# Nanobody variants against a DUF7768 domain-containing protein

The target was a DUF7768 domain-containing protein from Bacillota.

Target sequence: MQDRKLIYIASPLKGDIERNIRRATGYCRYVYAQGGIPLAPHVIFTQFLEDGIPADREAGRAMGLTLLAKCQELWAFGEPVSEGMKAEIAAAEAKGIKVRRFNNRCEPLEM

Starting nanobody, numbered sequentially along the chain: EVQLVESGGGLVQPGGSLTLSCAASGSTSRIFSMAWYRQAPGKKRELVAGIMPFDLEDYMDSVKGRFTISRDNAKNSVYLQMNSLRAEDTAVYYCAAKTPTPGPNTKYWGQGTLVTVSS

Co-folded model of the target and the binder:
């Protein structure tokens, strides 16, 4: 098996959380279908972190950035880019991690 | 290669209902998403409704609450239930399927089915 790229998925969570988790799961399927290994930590973190607790929110942010640093690319899905997504994109750019943008139908957006 | 065949178009009175069907054949295991588009004379083709993995549905604003997209994976088919039809819904309706490819996704189109809403 060829080494596949580990791709960090950035997408909205706040708002309709259940629908946003389903969207993020679809983004994972898309990344897999494109030949990548999807990583969506914000989805997994909802299983054991509470966003209403400031320490949990900060831990999720920090753990997410640690995982991003191990990925080859960041793929950001959805418009507009949320504040959390902006931070992740900025961190990726600072580390030279390739950033790709998509809408919520997995269509590439222009750079 | 994916082939798409639409059916169910016709003439209907305002306020009426119609169900469109789209059967996919060929390399259907590669299909990532399916959608309905429409094109009225002199207008650009526009997305009406789409269905993404795990049956996540999206609709254009003007059809929300009136149209419902659904999928039958066993038959490789997608449906559009159109209720409370209006004259502005008159168009050729196209089924589309997307398969993931490096770069732009590949999109396949059916030949279209005409829906006419008229008194």

All structures and effects on binding described here were computed by a predictive model, and none was measured at the bench.

## Phe54Leu

Phe54Leu, in the binder's CDR2, was expected to reduce affinity. Phe54 had rested against the target's Thr25 and Gly26, with a backbone hydrogen bond to Arg22. With leucine the nanobody could not be placed reliably, perhaps because the smaller side chain covered that stretch of helix poorly. The starting design was retained.

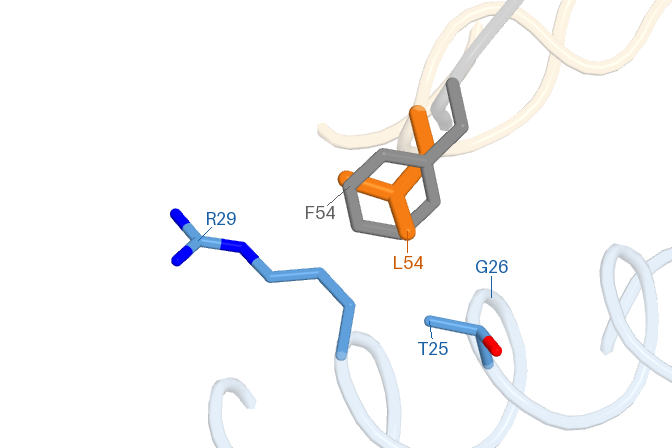
Phe54Leu, with the old side chain in gray, the new one in orange, and target residues Thr25, Gly26 and Arg29 in blue. The close-ups each come from a single predicted structure, whose polar contacts are dashed; a bond that most other predictions lack is treated as absent in the text.

## Asp58Tyr

The CDR2 edit Asp58Tyr was expected to hurt binding and was set aside. Asp58 had formed salt bridges with the target's Arg19 and Arg23, which a neutral tyrosine cannot make. No dependable binding arrangement emerged for this variant.

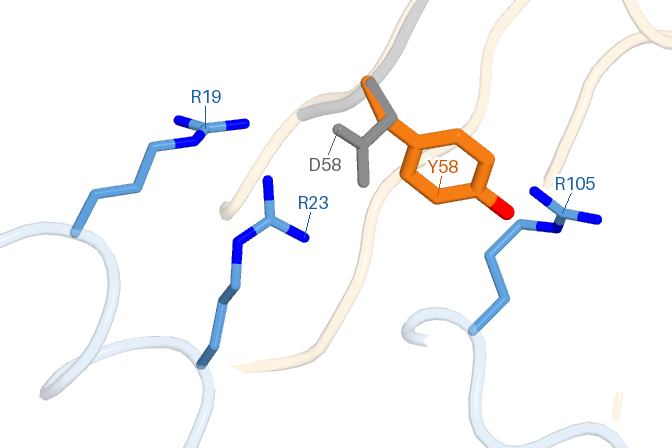
Asp58Tyr, overlaid on the earlier design's pose, beside target residues Arg19, Arg23 and Arg105.

## Phe32Leu

In CDR1, Phe32Leu was expected to reduce affinity, so Phe32 stayed. Its ring had lain against the target's Arg29, Tyr30 and Cys106. The leucine variant's position on the target was uncertain, suggesting that hydrophobicity alone did not replace the broad aromatic face.

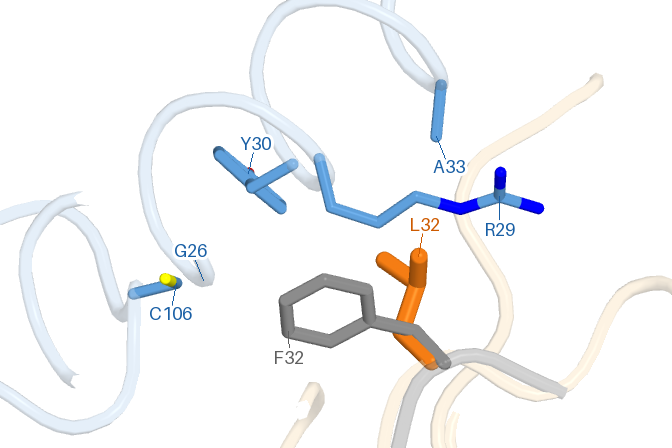
Phe32Leu, superimposed on the earlier design's pose, near target residues Arg29, Tyr30 and Cys106.

## Asp58Gly

Asp58Gly removed this CDR2 side chain altogether and was expected to hurt. Without the carboxylate that had paired with the target's Arg19 and Arg23, the model found no convincing complex. Since both a bulky and a minimal replacement fared worse, the missing charge was a plausible shared cause. Asp58 was kept.

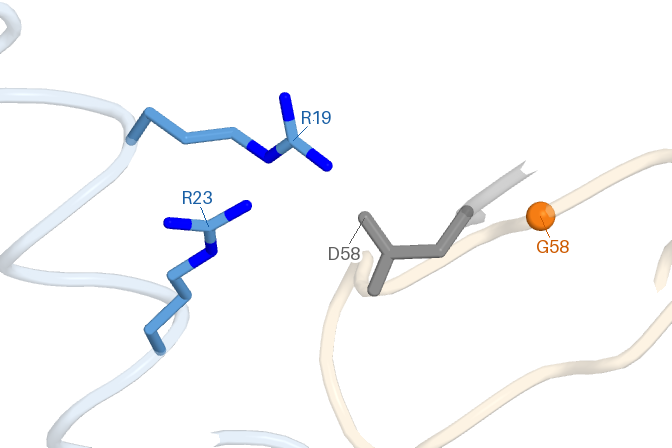
Asp58Gly beside target residues Arg19 and Arg23.

## Asn105Asp

Asn105Asp, in CDR3, was expected to enhance affinity greatly, and the variant became the best design so far. Like asparagine, aspartate hydrogen-bonded to the target's Tyr30 and Gln34 and leaned on Tyr30, but it gave up a hydrogen bond to the backbone of target Cys106. The binder's Lys98 now bonded to that backbone and lost its salt bridge to target Glu107, while binder Pro100 gained contact with Tyr30.

A carboxylate may have accepted stronger hydrogen bonds than the amide, and its charge probably suited this arginine-rich surface.

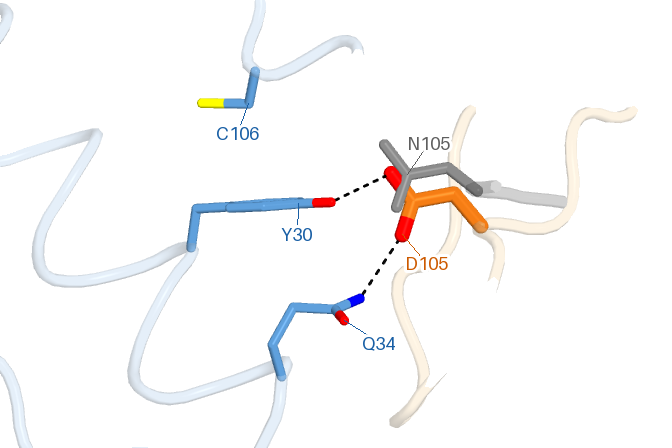
Asn105Asp with target residues Tyr30, Gln34 and Cys106.

## Leu56Asp

Added on top of Asp105, the CDR2 edit Leu56Asp was expected to help, and it was carried forward. Leucine had simply lain against the target's Arg19, Arg22 and Arg23. Aspartate formed salt bridges with each and still nestled against Arg23.

The binder's Asp58 lost its own bridges to Arg19 and Arg23, while Pro53 gained contact with target Gly26 and Phe54 with target Arg22. Position 56 appeared to be the better place from which to offer the arginine cluster a negative charge.

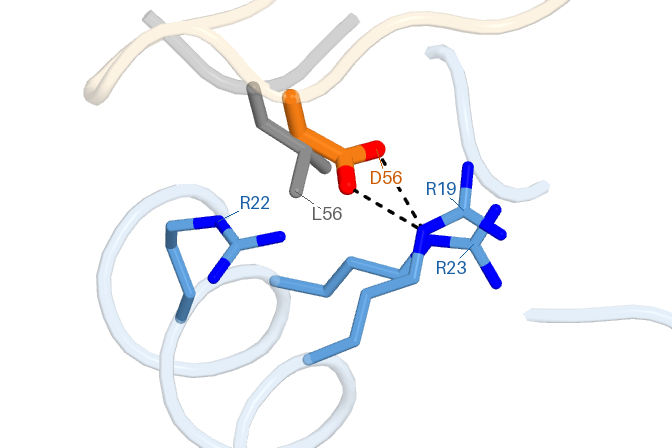
Leu56Asp among target residues Arg19, Arg22 and Arg23.

## Phe32Tyr

Phe32Tyr added a hydroxyl to the CDR1 ring and was expected to reduce affinity sharply. Tyrosine kept the contacts with the target's Arg29, Tyr30 and Cys106 and added a hydrogen bond to the Gly26 backbone. However, the binder's Phe54 and Asp56 lost their interactions with target Arg22, and Lys98 lost its bond to target Cys106. Accommodating the hydroxyl may have shifted the other loops at a cost greater than the new bond's worth. The edit was dropped.

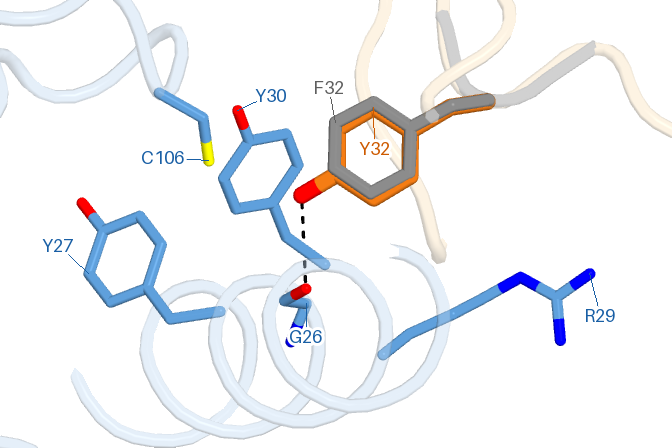
Phe32Tyr near target residues Gly26, Arg29, Tyr30 and Cys106.

## Met52Leu

Reduced affinity was expected from Met52Leu in CDR2, and methionine stayed. Both side chains sat against the target's Arg105, so the contacts did not explain the difference.

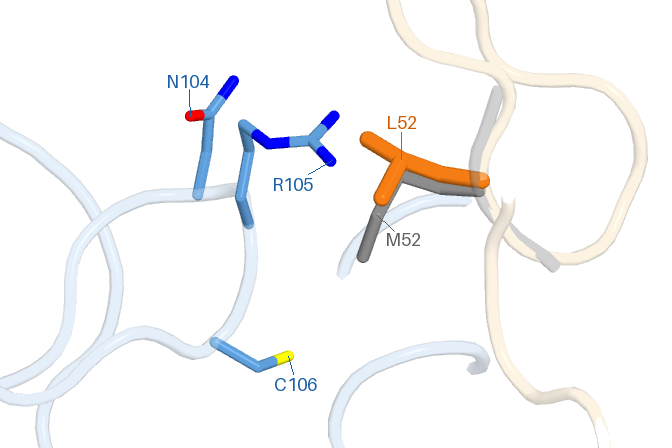
Met52Leu beside target residues Asn104, Arg105 and Cys106.

## Phe54Asp

Phe54Asp put another acid into CDR2 and was expected to hurt badly. In the best design so far, Phe54 covered the target's Arg22, Thr25 and Gly26, whereas the aspartate variant had no reliable placement. Despite the nearby arginines, this position seemed to need a broad packing surface more than a charge. Phenylalanine was retained.

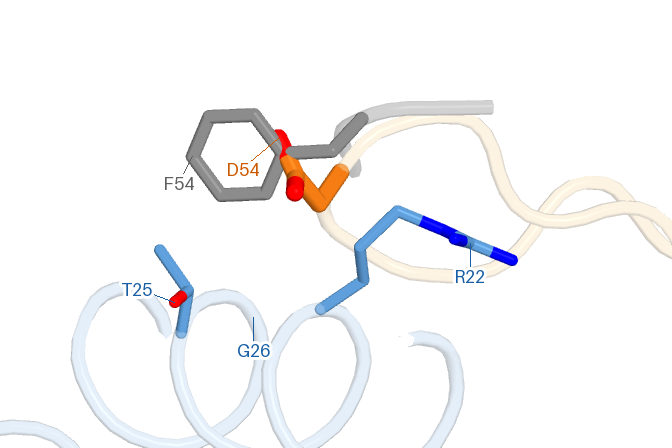
Phe54Asp with target residues Arg22, Thr25 and Gly26.

## Pro100Tyr

For Pro100Tyr, in CDR3, a large reduction in affinity was expected, and the variant was discarded. Proline had touched the target's Tyr30 and Ala33. Tyrosine kept Ala33 but exchanged Tyr30 for packing and a hydrogen bond with Arg29. The binder's Pro102 and Asp105 lost their hold on target Gln34, and Pro53 left target Gly26. The ring was probably too large to fit without disturbing its neighbours.

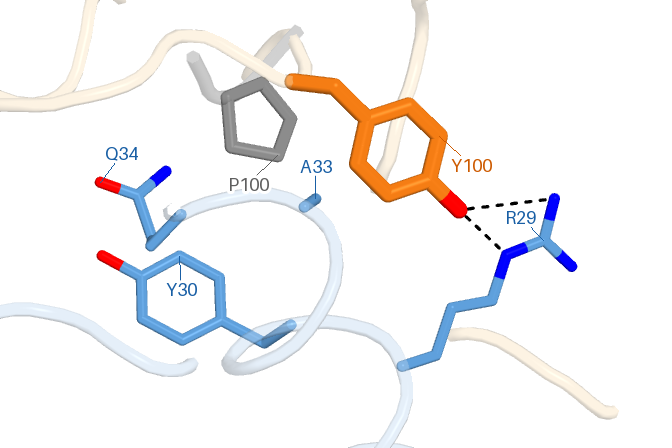
Pro100Tyr near target residues Arg29, Tyr30, Ala33 and Gln34.

## Asp105Ile

The CDR3 edit Asp105Ile was expected to hurt severely. Isoleucine still rested on the target's Tyr30 but could not make the side-chain hydrogen bonds to Tyr30 and Gln34. Binder Lys98 switched from target Cys106 back to Glu107, and binder Phe54 and Asp56 lost their interactions with Arg22. Polar bonding thus seemed central to the role of Asp105, which was kept.

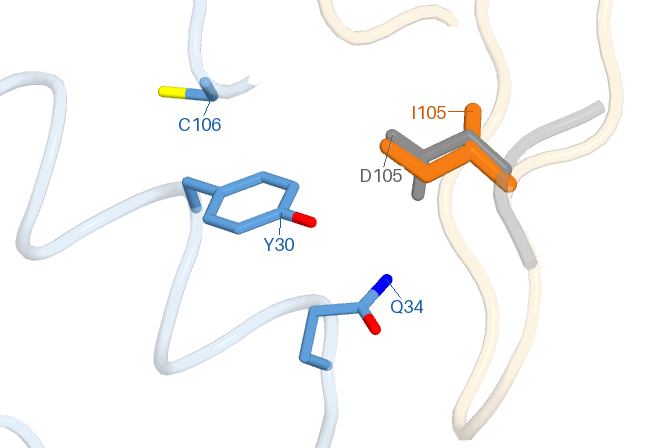
Asp105Ile with target residues Tyr30, Gln34 and Cys106.

## Gly103Asp

Gly103Asp, also in CDR3, was expected to leave affinity about the same. The glycine backbone had hydrogen-bonded to the target's Gln34. Aspartate made no persistent contact, and the binder's Pro102 also came away from Gln34. These losses carried no evident cost, but with no gain the edit was not adopted.

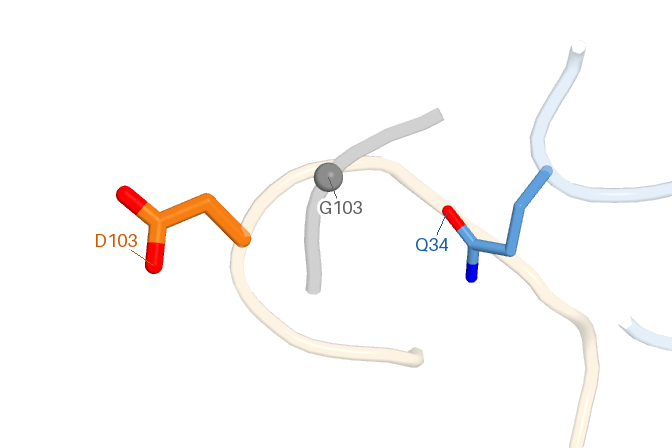
Gly103Asp beside target residue Gln34.

## Met52Phe

Placing a ring in CDR2 through Met52Phe was expected to reduce affinity. Phenylalanine met the target's Arg105 as methionine had, but binder Asp56 lost its salt bridge to target Arg22. Taken with Met52Leu, this suggested that a flexible, unbranched chain fitted here better than a branched or aromatic one. Met52 remained.

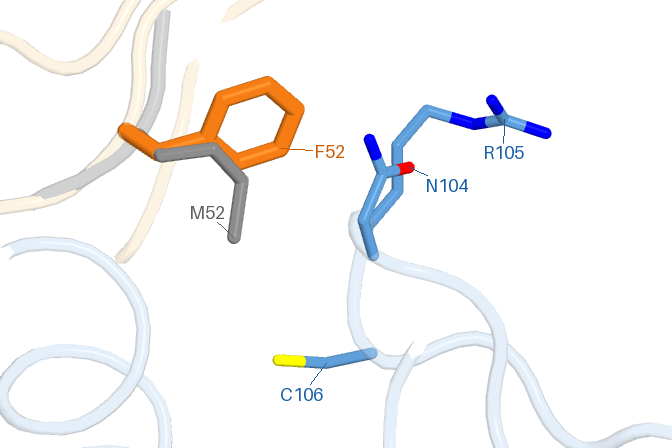
Met52Phe near target residues Asn104, Arg105 and Cys106.

## Pro100Val

Pro100Val was expected to enhance affinity, and this CDR3 edit joined Asp56 and Asp105 in the best design so far. Valine preserved proline's contacts with the target's Tyr30 and Ala33 and also reached Gln34. Unlike tyrosine, it cost no interactions elsewhere, so a compact hydrophobic side chain appeared to match the available space.

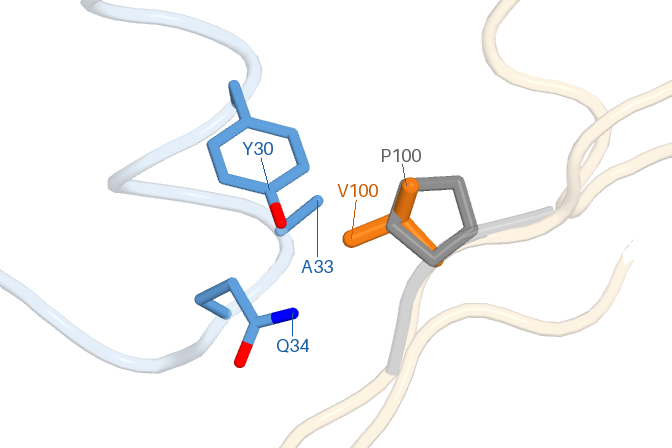
Pro100Val with target residues Tyr30, Ala33 and Gln34.

## Phe54Val

Back in CDR2, Phe54Val was expected to hurt and was not kept. Where phenylalanine had spanned the target's Arg22, Thr25 and Gly26, valine reached only Thr25. Binder Pro53 lost contact with Gly26 and Asp56 lost its bridge to Arg22, although Met52 gained contact with target Cys106. A glycine leaves a flat patch on a helix, and a ring probably covered this one better than a short branched chain.

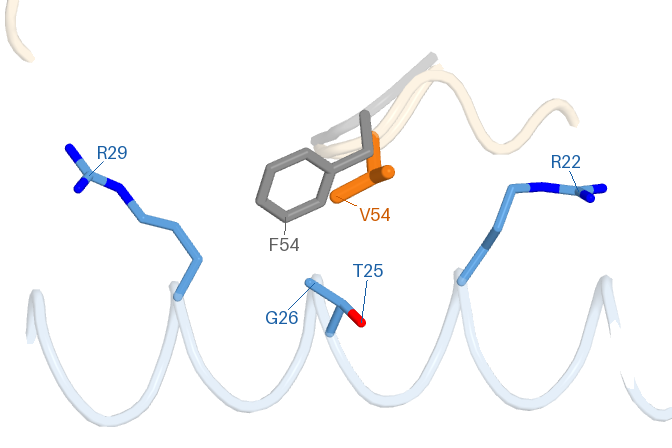
Phe54Val beside target residues Arg22, Thr25, Gly26 and Arg29.

## Phe54Tyr

Little change in affinity was expected from Phe54Tyr. Tyrosine lay on the same target residues as phenylalanine, namely Arg22, Thr25 and Gly26. Set beside the leucine, aspartate and valine variants, this supported the inference that the aromatic ring was what mattered. The hydroxyl offered no clear advantage, and Phe54 stayed.

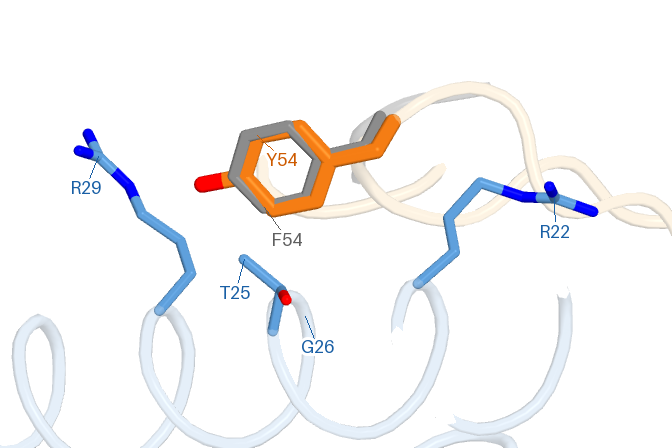
Phe54Tyr with target residues Arg22, Thr25, Gly26 and Arg29.

## Thr101Leu

Thr101Leu, in CDR3, was expected neither to help nor to hurt appreciably. Both residues hydrogen-bonded to the target's Gln34 through their backbone, which likely explained why the side chain mattered little. Threonine was retained.

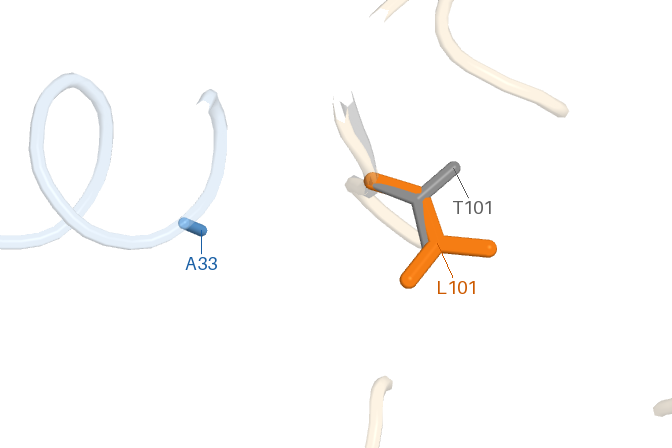
Thr101Leu near target residue Ala33.

## Gly103Asp with Val100 in place

Repeated on the design carrying Val100, Gly103Asp was expected to reduce affinity and was left out. Glycine's backbone hydrogen bond to the target's Gln34 gave way to only a glancing contact. The same bond had been lost without evident cost when the binder had Pro100, so that loss alone did not explain the result. The effect may have depended on the rest of the CDR3 loop.

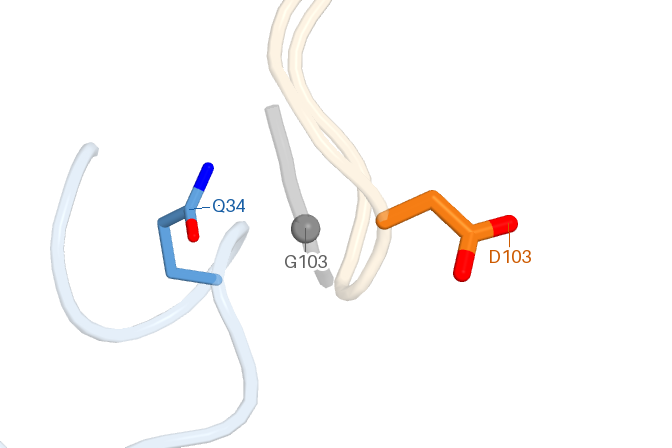
Gly103Asp next to target residue Gln34.

## The resulting design and the target's preferences

The best design overall combined Leu56Asp, Pro100Val and Asn105Asp, which together were expected to enhance affinity greatly over the start. Its interface was predicted with confidence.

Final sequence: EVQLVESGGGLVQPGGSLTLSCAASGSTSRIFSMAWYRQAPGKKRELVAGIMPFDDEDYMDSVKGRFTISRDNAKNSVYLQMNSLRAEDTAVYYCAAKTVTPGPDTKYWGQGTLVTVSS

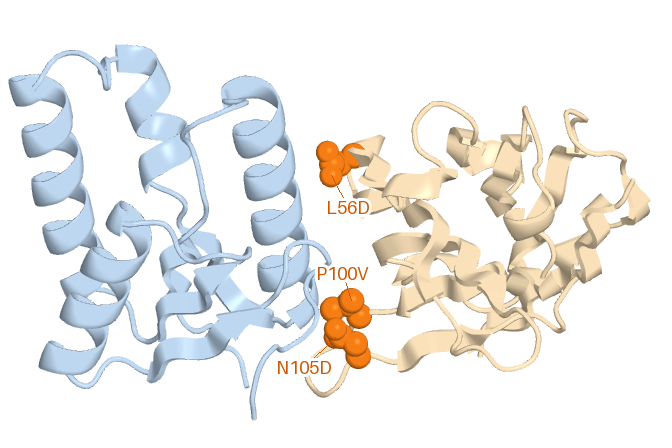
The whole final complex, with the target in pale blue, the binder in pale orange, and the side chains from Leu56Asp, Pro100Val and Asn105Asp as orange spheres.

The predictions favored aspartate at binder position 56, facing the target's Arg19, Arg22 and Arg23, and at binder position 105, hydrogen-bonding to the target's Tyr30 and Gln34. Asp58 mattered before Asp56 took over its salt bridges and was not retested afterwards.

Elsewhere they favored side chains of the proper shape: phenylalanine at 32 against target Arg29, Tyr30 and Cys106, phenylalanine or tyrosine at 54 over target Thr25 and Gly26, methionine at 52 against target Arg105, and a compact valine at 100 beside target Ala33. Glycine was the safer choice at 103, while 101, which bonded through its backbone, tolerated leucine.

The models disfavored removing the ring at 32 or 54, adding a hydroxyl at 32, placing leucine or phenylalanine at 52, crowding 100 with tyrosine, and making 105 hydrophobic. Negative charge was predicted to help only at particular positions, and a new hydrogen bond did not pay when the surrounding contacts were lost with it.